# Reshaping a minibinder for a GreA/GreB C-terminal domain protein

A lone tryptophan sits on a strand of the target, a transcription elongation factor GreA/GreB C-terminal domain-containing protein. With a nearby methionine and phenylalanine, it forms a hydrophobic patch facing a 65-residue, three-helix minibinder. None of the binders here has been made or assayed, so all structures and binding effects are computed predictions.

Target sequence: MDAQINKLILLKSDYDLLLKYIYSRMSPMSGESKHAEQLYDELNNAEIIEKEDRFPADVIRLNSNIEVIEEDTGRRIHFRLVLPTQANLSKGKLSVFAPLGIALIGYRKGQHVAWEMPAGKKVFYIADVTNEGLLV

Starting binder: SSMSVREIRKEMYRLIRELKRSSGEEAERIAEELREFLEDLKLLVGEGDPERRLLRFARDFLARR

Folding the sequences together gives this model.
């Protein structure tokens, strides 16, 4: 199996954030523990990059601007990936811990990501990733 | 083309209003379109997002018809 196809690439700070989130959300009584377990397994296999200047420009990280295409509908969705406290869906700011945020972080432009839903699997194509920081 | 989360929310409110005024085949078409937006919104709403109320409302609204 080619691990690079499904291997997450994470900035160290994002990895630490995700791990902290998983530990706070792993509850036997939580229906969301299934996705937390999946994320935990992905984190265990992730490539961790410690230096921001070595992080690939086309990989999704916190504060990435992202465009995805849902394959079944052709629907395009654009948003910026942010911390939960900064989330504002009306302004296109998606929490990194929303289902789509969890599904996308650490993936690269051009990849496909699947998310299991009761009605079936949804597949998203990562059409664009921009990692430009904001200056003052 | 590209649809923002804001547009998804606006479309869901519009569809709910139209569904309340509709019947028969028209109502079924509107309900199905609303279900599609509901599935999209489920992927976008995180813990603590105000749109969680819309998510619950739309789900409950569709279940009662």
């Amino acid at each position: 199996m080619d691990a690079q196809i499904n291997k997450l690439i994470l900035l160290k700070s994002d990895y630490d954030l995700l791990l902290k989130y998983i530990y706070s959300r792993m509850s036997p009584m939580s229906g969301e523990s299934k996705h937390a377990e999946q994320l935990y397994d992905e984190l265990n296999n992730a490539e961790i990059i410690e230096k921001e200047d070595r992080f690939p420009a086309d990989v999704i990280r916190l504060n990435s601007n992202i465009e995805v295409i849902e394959e079944d509908t052709g629907r395009r969705i654009h948003f910026r990936l942010v911390l939960p406290t900064q989330a504002n869906l009306s302004k296109g700011k998606l929490s990194v811990f929303a289902p789509l945020g969890i599904a996308l972080i650490g993936y690269r432009k051009g990849q496909h990501v699947a998310w299991e839903m009761p009605a079936g699997k949804k597949v998203f194509y990562i059409a664009d990733v921009t990692n430009e920081g904001l200056l003052v | 083309s590209s649809m923002s989360v804001r547009e998804i929310r606006k479309e869901m409110y519009r569809l709910i209003r139209e569904l309340k005024r509709s019947s028969g085949e028209e109502a079924e078409r509107i309900a199905e379109e609303l279900r599609e937006f509901l599935e999209d919104l489920k992927l976008l709403v995180g813990e603590g997002d105000p749109e969680r109320r819309l998510l619950r409302f739309a789900r409950d609204f569709l279940a009662r018809r």

At the outset, the binder's second helix lays Leu43 against the target's Trp115, Met117 and Phe124, while its first helix meets the target's Leu89 and Ser90. Each round makes one or more replacements in the working design, the best binder so far. Residues belong to the binder unless identified as the target's.

## Around the tryptophan patch

Round 1 combines Arg9Met in the first helix with Lys42Glu in the second. Arg9 only grazes target Ser90, and Lys42 rests on target Met117. Given these replacements, the model would expect improved binding, and both enter the working design.

Met9 now lies against target Leu89, while Glu42 keeps its predecessor's contact. Elsewhere, Arg6 reaches target Lys91, and Glu39 forms a salt bridge with target Lys122. Added hydrophobic contact and a better charge match are both plausible, but neither replacement can be credited alone.

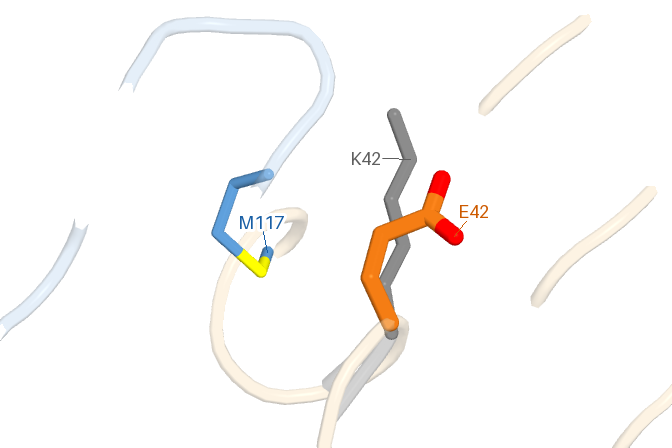
Lys42Glu beside target Met117, with the old side chain in gray, the new one in orange and the target residue in blue. In every panel, a dashed line is a polar contact in that particular model; the discussion ignores those that don't recur across predictions.

Round 2 pairs Glu42Asp with Glu51Lys. Glu42 touches target Met117, and Glu51, in the third helix, touches target Leu89. The computed binding call for the pair is a large loss, so neither is kept. The model finds no reliable placement for the binder. The shorter reach of aspartate, the charge reversal at position 51, or both could be responsible.

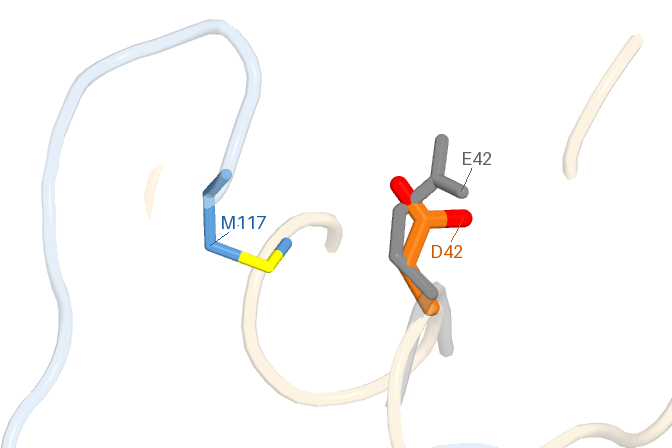
Glu42Asp next to the target's Met117.

Round 3 makes Leu43Phe. The leucine sits in the tryptophan patch, its backbone hydrogen-bonded to that of target Leu100. Next to the working design, the Leu43Phe variant is predicted to bind far worse, and leucine stays. No dependable complex emerges. Although phenylalanine is also hydrophobic, its broad, rigid ring may not fit a space that accepts leucine.

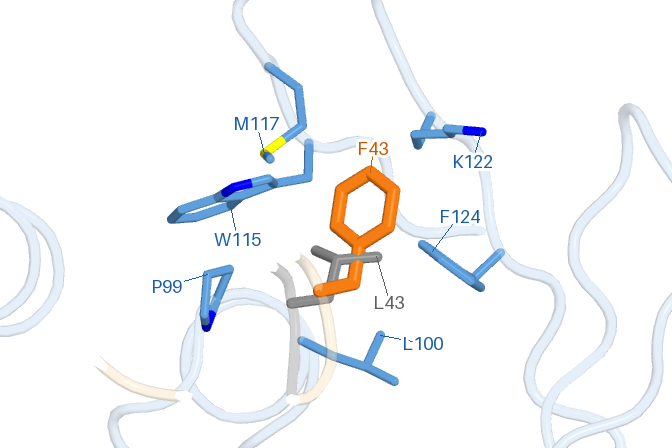
Leu43Phe among the target's Pro99, Leu100, Trp115, Met117, Lys122 and Phe124.

Round 4 moves one residue along the second helix to Leu44Met. Leu44 contacts the target's Leu89 and Leu94. The variant should, by prediction, bind about as well as the working design, which stays unchanged. Methionine keeps both partners, and Glu51 gains a hydrogen bond to the backbone of target Leu89. One medium-sized hydrophobic side chain seems to stand in for the other.

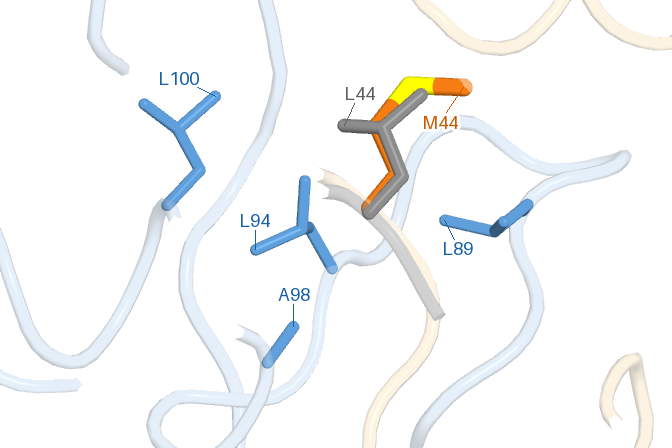
Leu44Met with the target's Leu89, Leu94, Ala98 and Leu100.

## Along the first helix

Round 5 tries Ile8Val, where the isoleucine leans on Ile77 in a target strand. Owing to this replacement, the modelled complex weakens, and Ile8 is retained. The binder's position becomes uncertain. Valine is just one carbon smaller, which suggests that this contact needs the full reach of isoleucine.

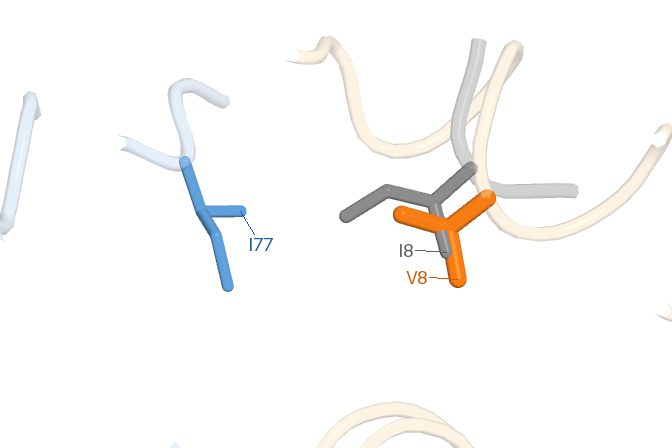
Ile8Val opposite the target's Ile77.

Round 6 makes Met12Ile, at a position with no consistent target contact. Given Met12Ile, the model would expect stronger binding, and the working design takes it up.

Ile12 has no lasting contact either, but the surrounding interface shifts. Met3 and Phe37 meet target Arg75, and Asp40 forms a salt bridge with target Lys122. Val5 loses its backbone hydrogen bond to target His78 and its contact with target Gly92, while Arg6 leaves target Lys91. Isoleucine may alter how the helices settle together, though the contacts give no direct explanation.

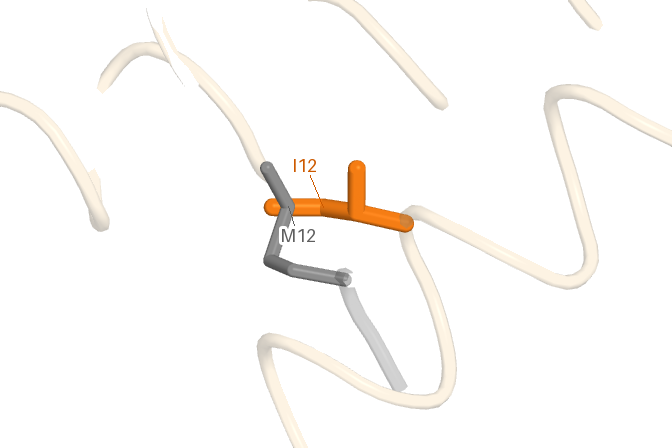
Met12Ile, with no target residue near enough to be drawn.

## The second helix and the loop beyond it

Round 7 tests Leu43Ala. Leu43 is now surrounded by the target's Pro99, Trp115, Met117, Lys122 and Phe124. The predicted binding call is a loss, so the replacement is dropped.

Of those partners, alanine keeps only target Phe124, although the backbone hydrogen bond to target Leu100 survives. Glu36, Asp40 and Leu44 gain contacts with the target's Thr73, Ile77 and Phe79, respectively. These apparently cannot make up for an underfilled patch. Together with the phenylalanine result, this points to a narrow size preference.

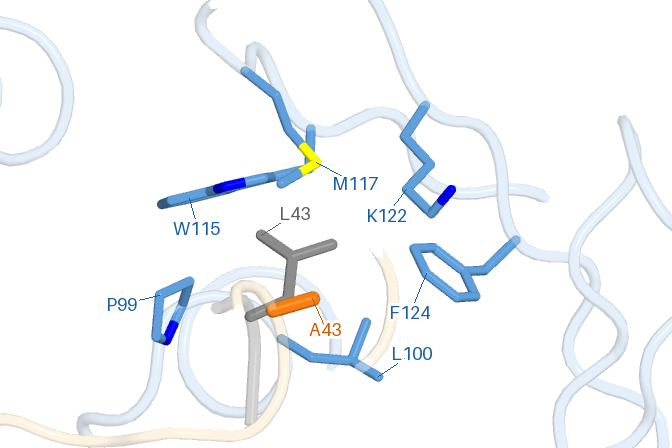
Leu43Ala facing the target's Pro99, Leu100, Trp115, Met117, Lys122 and Phe124.

Round 8 introduces Val45Trp in the loop after the second helix. Val45 just brushes the target's Leu89, Ala98 and Pro99. Compared with the working design, this variant is predicted to bind much worse, and it is set aside. The model cannot place it with confidence. Light contact need not mean spare room, and the bulky indole ring probably crowds the interface.

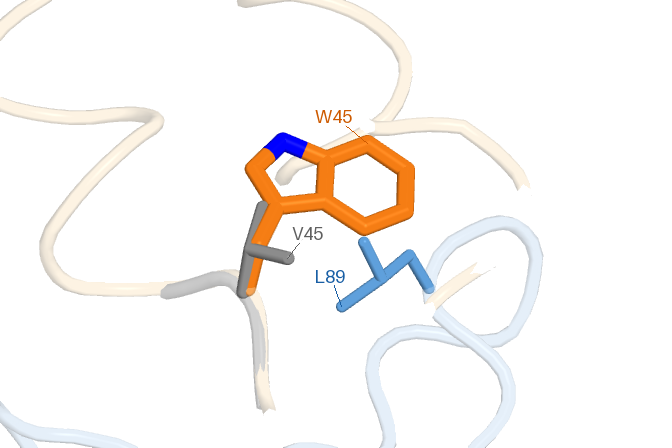
Val45Trp near the target's Leu89.

Round 9 makes Gly46Ile in the same loop, where glycine scarcely reaches target Ala98. The variant is expected to bind less tightly than the working design, so it is not adopted. Isoleucine does contact the target's Phe97 and Ala98, and Leu44 picks up target Leu89. These gains do not explain the result, although accommodating the side chain might strain the loop.

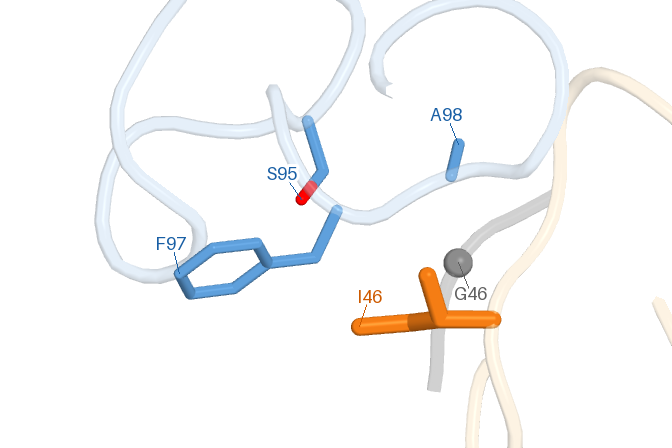
Gly46Ile beside the target's Ser95, Phe97 and Ala98.

Round 10 combines Phe37Val and Glu42Lys in the second helix. Phe37 lies against target Arg75, and Glu42 against target Met117. Owing to the pair, the modelled complex weakens sharply, and both are discarded. There is no trustworthy bound arrangement to inspect. Losing a flat ring against arginine could matter, as could restoring a positive charge in the region of target Lys122, but the effects cannot be separated.

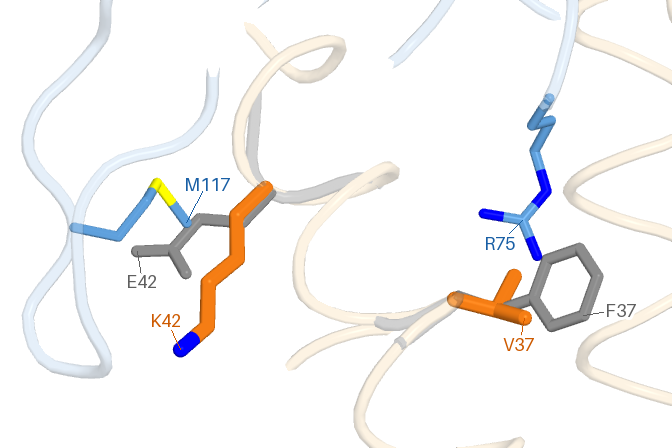
Phe37Val and Glu42Lys with the target's Arg75 and Met117.

Round 11 tries Leu44Trp, where the leucine currently touches target Leu94. Given Leu44Trp, the model would expect greatly diminished binding, and the working design is left alone. No convincing binding geometry appears. Since methionine is tolerated here, the likely problem is the bulk and rigidity of tryptophan.

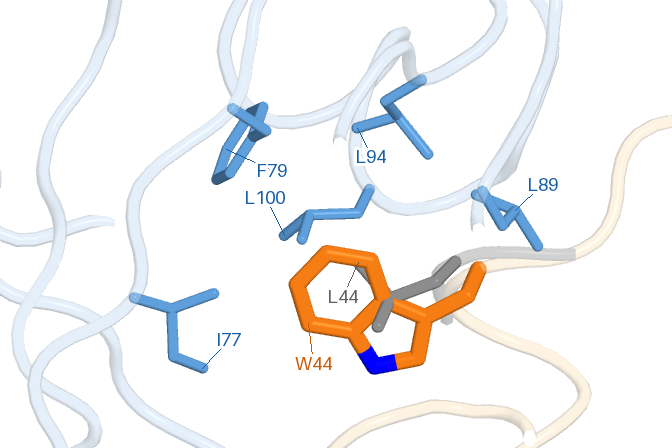
Leu44Trp amid the target's Ile77, Phe79, Leu89, Leu94 and Leu100.

Round 12 makes Gly46Val, again replacing the glycine that skims target Ala98. The computed binding call is a gain, and Val46 is carried forward.

Valine settles against the target's Phe97 and Ala98, the same partners isoleucine finds. Both side chains are hydrophobic and branch close to the backbone, so size is the likeliest distinction. Valine may cover this surface comfortably where one more carbon is too much.

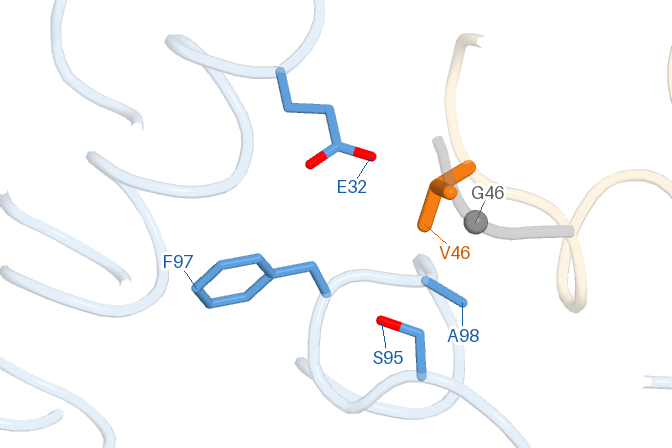
Gly46Val alongside the target's Glu32, Ser95, Phe97 and Ala98.

Round 13 pairs Glu39Asp with Leu44Met in the second helix. Glu39 rests on the target's Met117 and Lys122, forming a salt bridge with the latter, and Leu44 touches target Leu94. Next to the working design, this variant is predicted to bind better, and both replacements are kept.

Asp39 retains both partners but loses the salt bridge, while Met44 spans the target's Ile77, Leu94 and Leu100. Flexible methionine may follow this hydrophobic surface more closely. However, Leu44Met alone is about neutral in round 4, so the gain could depend on Asp39 or on the replacements adopted in between.

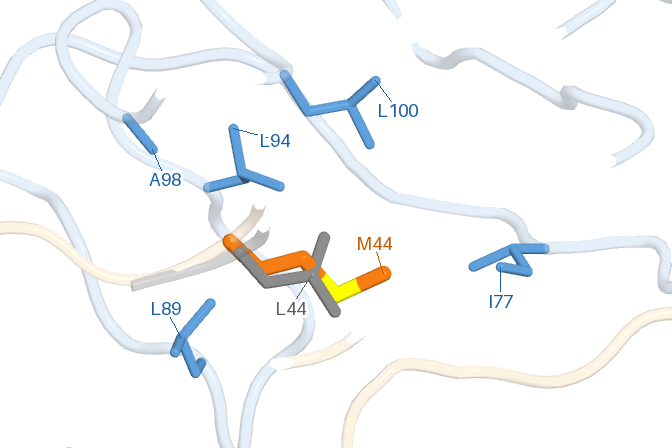
Leu44Met among the target's Ile77, Leu89, Leu94, Ala98 and Leu100.

## The start of the first helix

Round 14 makes Val5Pro, where valine contacts target Leu89. The variant should, by prediction, bind more tightly than the working design, and it takes over that role.

Pro5 nestles against the target's Phe79, Leu89 and Gly92, and Met44 trades target Leu100 for target Leu89. Met3 loses a backbone hydrogen bond to target His78, and Met9 leaves target Ser90. Proline often disrupts the middle of a helix but suits its first turn, so its ring may both steady the backbone and fit the surface.

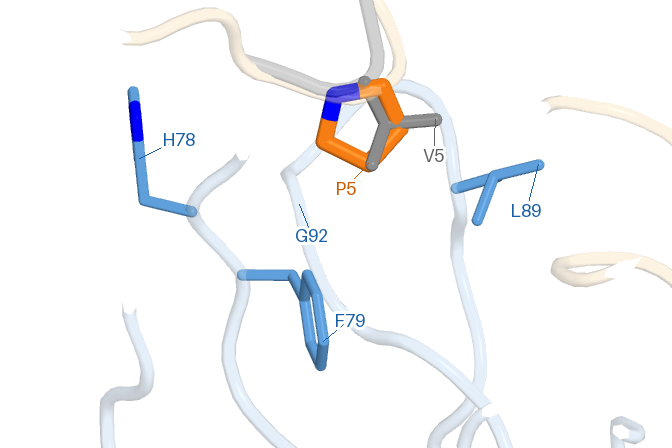
Val5Pro next to the target's His78, Phe79, Leu89 and Gly92.

Round 15 combines Arg6Tyr in the first helix with Phe37Glu in the second. Arg6 touches target Ser90, and Phe37 covers target Arg75. Owing to these replacements, the complex is predicted to weaken, and neither is retained.

Tyr6 keeps target Ser90 and adds a backbone hydrogen bond with target Leu89, while Glu37 forms a salt bridge with target Arg75. The contacts alone do not explain the loss. Pairing charges means shedding bound water, so the bridge may be worth less than the ring, but tyrosine could also be responsible.

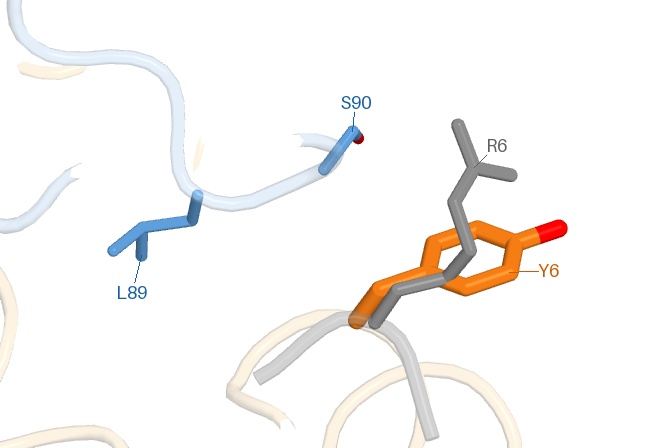
Arg6Tyr beside the target's Leu89 and Ser90.

## Where the second helix meets the loop

Round 16 tests Glu47Asn in the loop, where Glu47 has a backbone hydrogen bond with target Glu32. Given Glu47Asn, the model would expect essentially unaltered binding, so glutamate remains. Asn47 makes only glancing contact with target Glu32, while Met3 regains its backbone hydrogen bond to target His78. The two changes may roughly cancel.

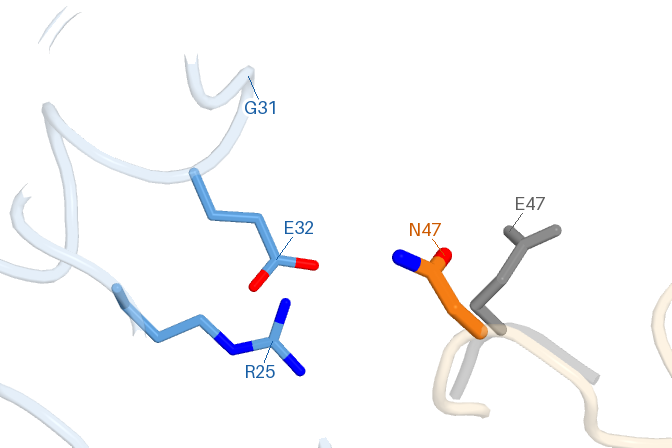
Glu47Asn near the target's Arg25, Gly31 and Glu32.

Round 17 joins Leu43Ala with Val45Ala. Leu43 occupies the tryptophan patch, and Val45 lightly touches the target's Leu89, Ala98 and Pro99. The predicted binding call for the pair is a loss, and the working design stands.

Ala43 keeps only target Trp115 and the backbone bond to target Leu100, while Ala45 brushes the same residues as valine. Glu36, Asp40 and Glu42 gain contacts with the target's Thr73, Ile77 and Trp115, respectively, and Met44 loses target Ile77. Because Leu43Ala alone is also unfavorable, an underfilled patch is the likely cause, leaving the effect of Val45Ala unresolved.

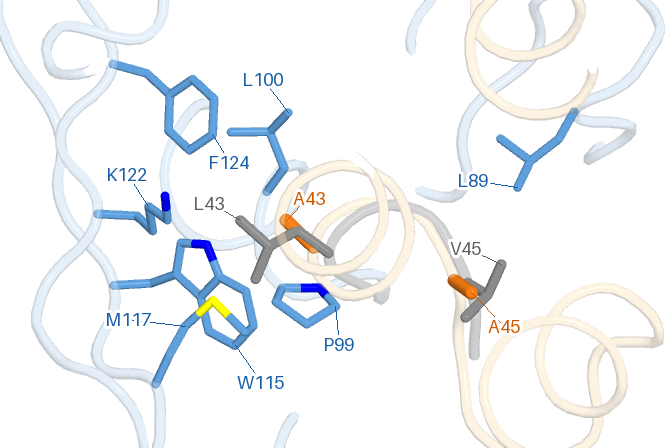
Leu43Ala and Val45Ala with the target's Leu89, Pro99, Leu100, Trp115, Met117, Lys122 and Phe124.

## The whole interface

The best design overall carries Val5Pro, Arg9Met, Met12Ile, Glu39Asp, Lys42Glu, Leu44Met and Gly46Val. It is predicted to bind far better than the starting binder, with a confidently modelled interface.

Final binder: SSMSPREIMKEIYRLIRELKRSSGEEAERIAEELREFLDDLELMVVEGDPERRLLRFARDFLARR

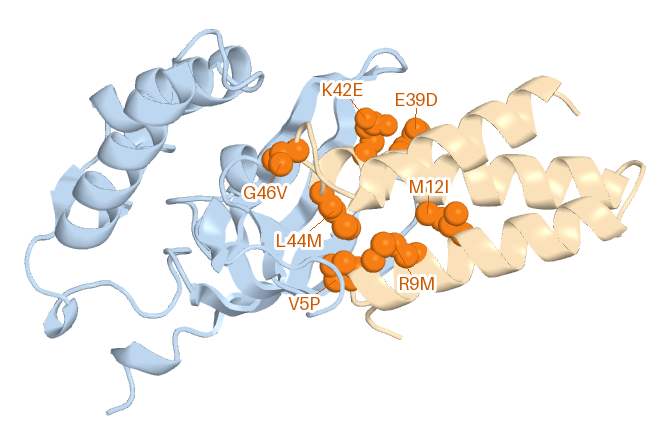
The final complex, with the target in pale blue, the binder in pale orange and side chains that differ from the start as orange spheres.

The predictions favor hydrophobic side chains closely matched in size to this target's surface. Leucine at position 43 suits the patch around target Trp115 better than alanine or phenylalanine. Position 44 takes methionine or leucine against target Leu94, and position 46 prefers valine against the target's Phe97 and Ala98. In the first helix, the favored residues are Pro5 by target Phe79, Ile8 on target Ile77, and Ile12, which seems to act indirectly.

Around this core, the favored design has Met9 and Glu51 on target Leu89, Phe37 on target Arg75, and acidic Asp39 and Glu42 by target Met117, all tested only in pairs. Asp40 forms salt bridges with the target's Arg75 and Lys122, and the backbone of Met3 pairs with the target's Arg76 and His78, though neither position is varied.

The predictions argue against large aromatic rings at positions 43 to 45, isoleucine at 46, and shortening Ile8 or Leu43. They favor side chains that fit the available space, even where an alternative offers additional contacts.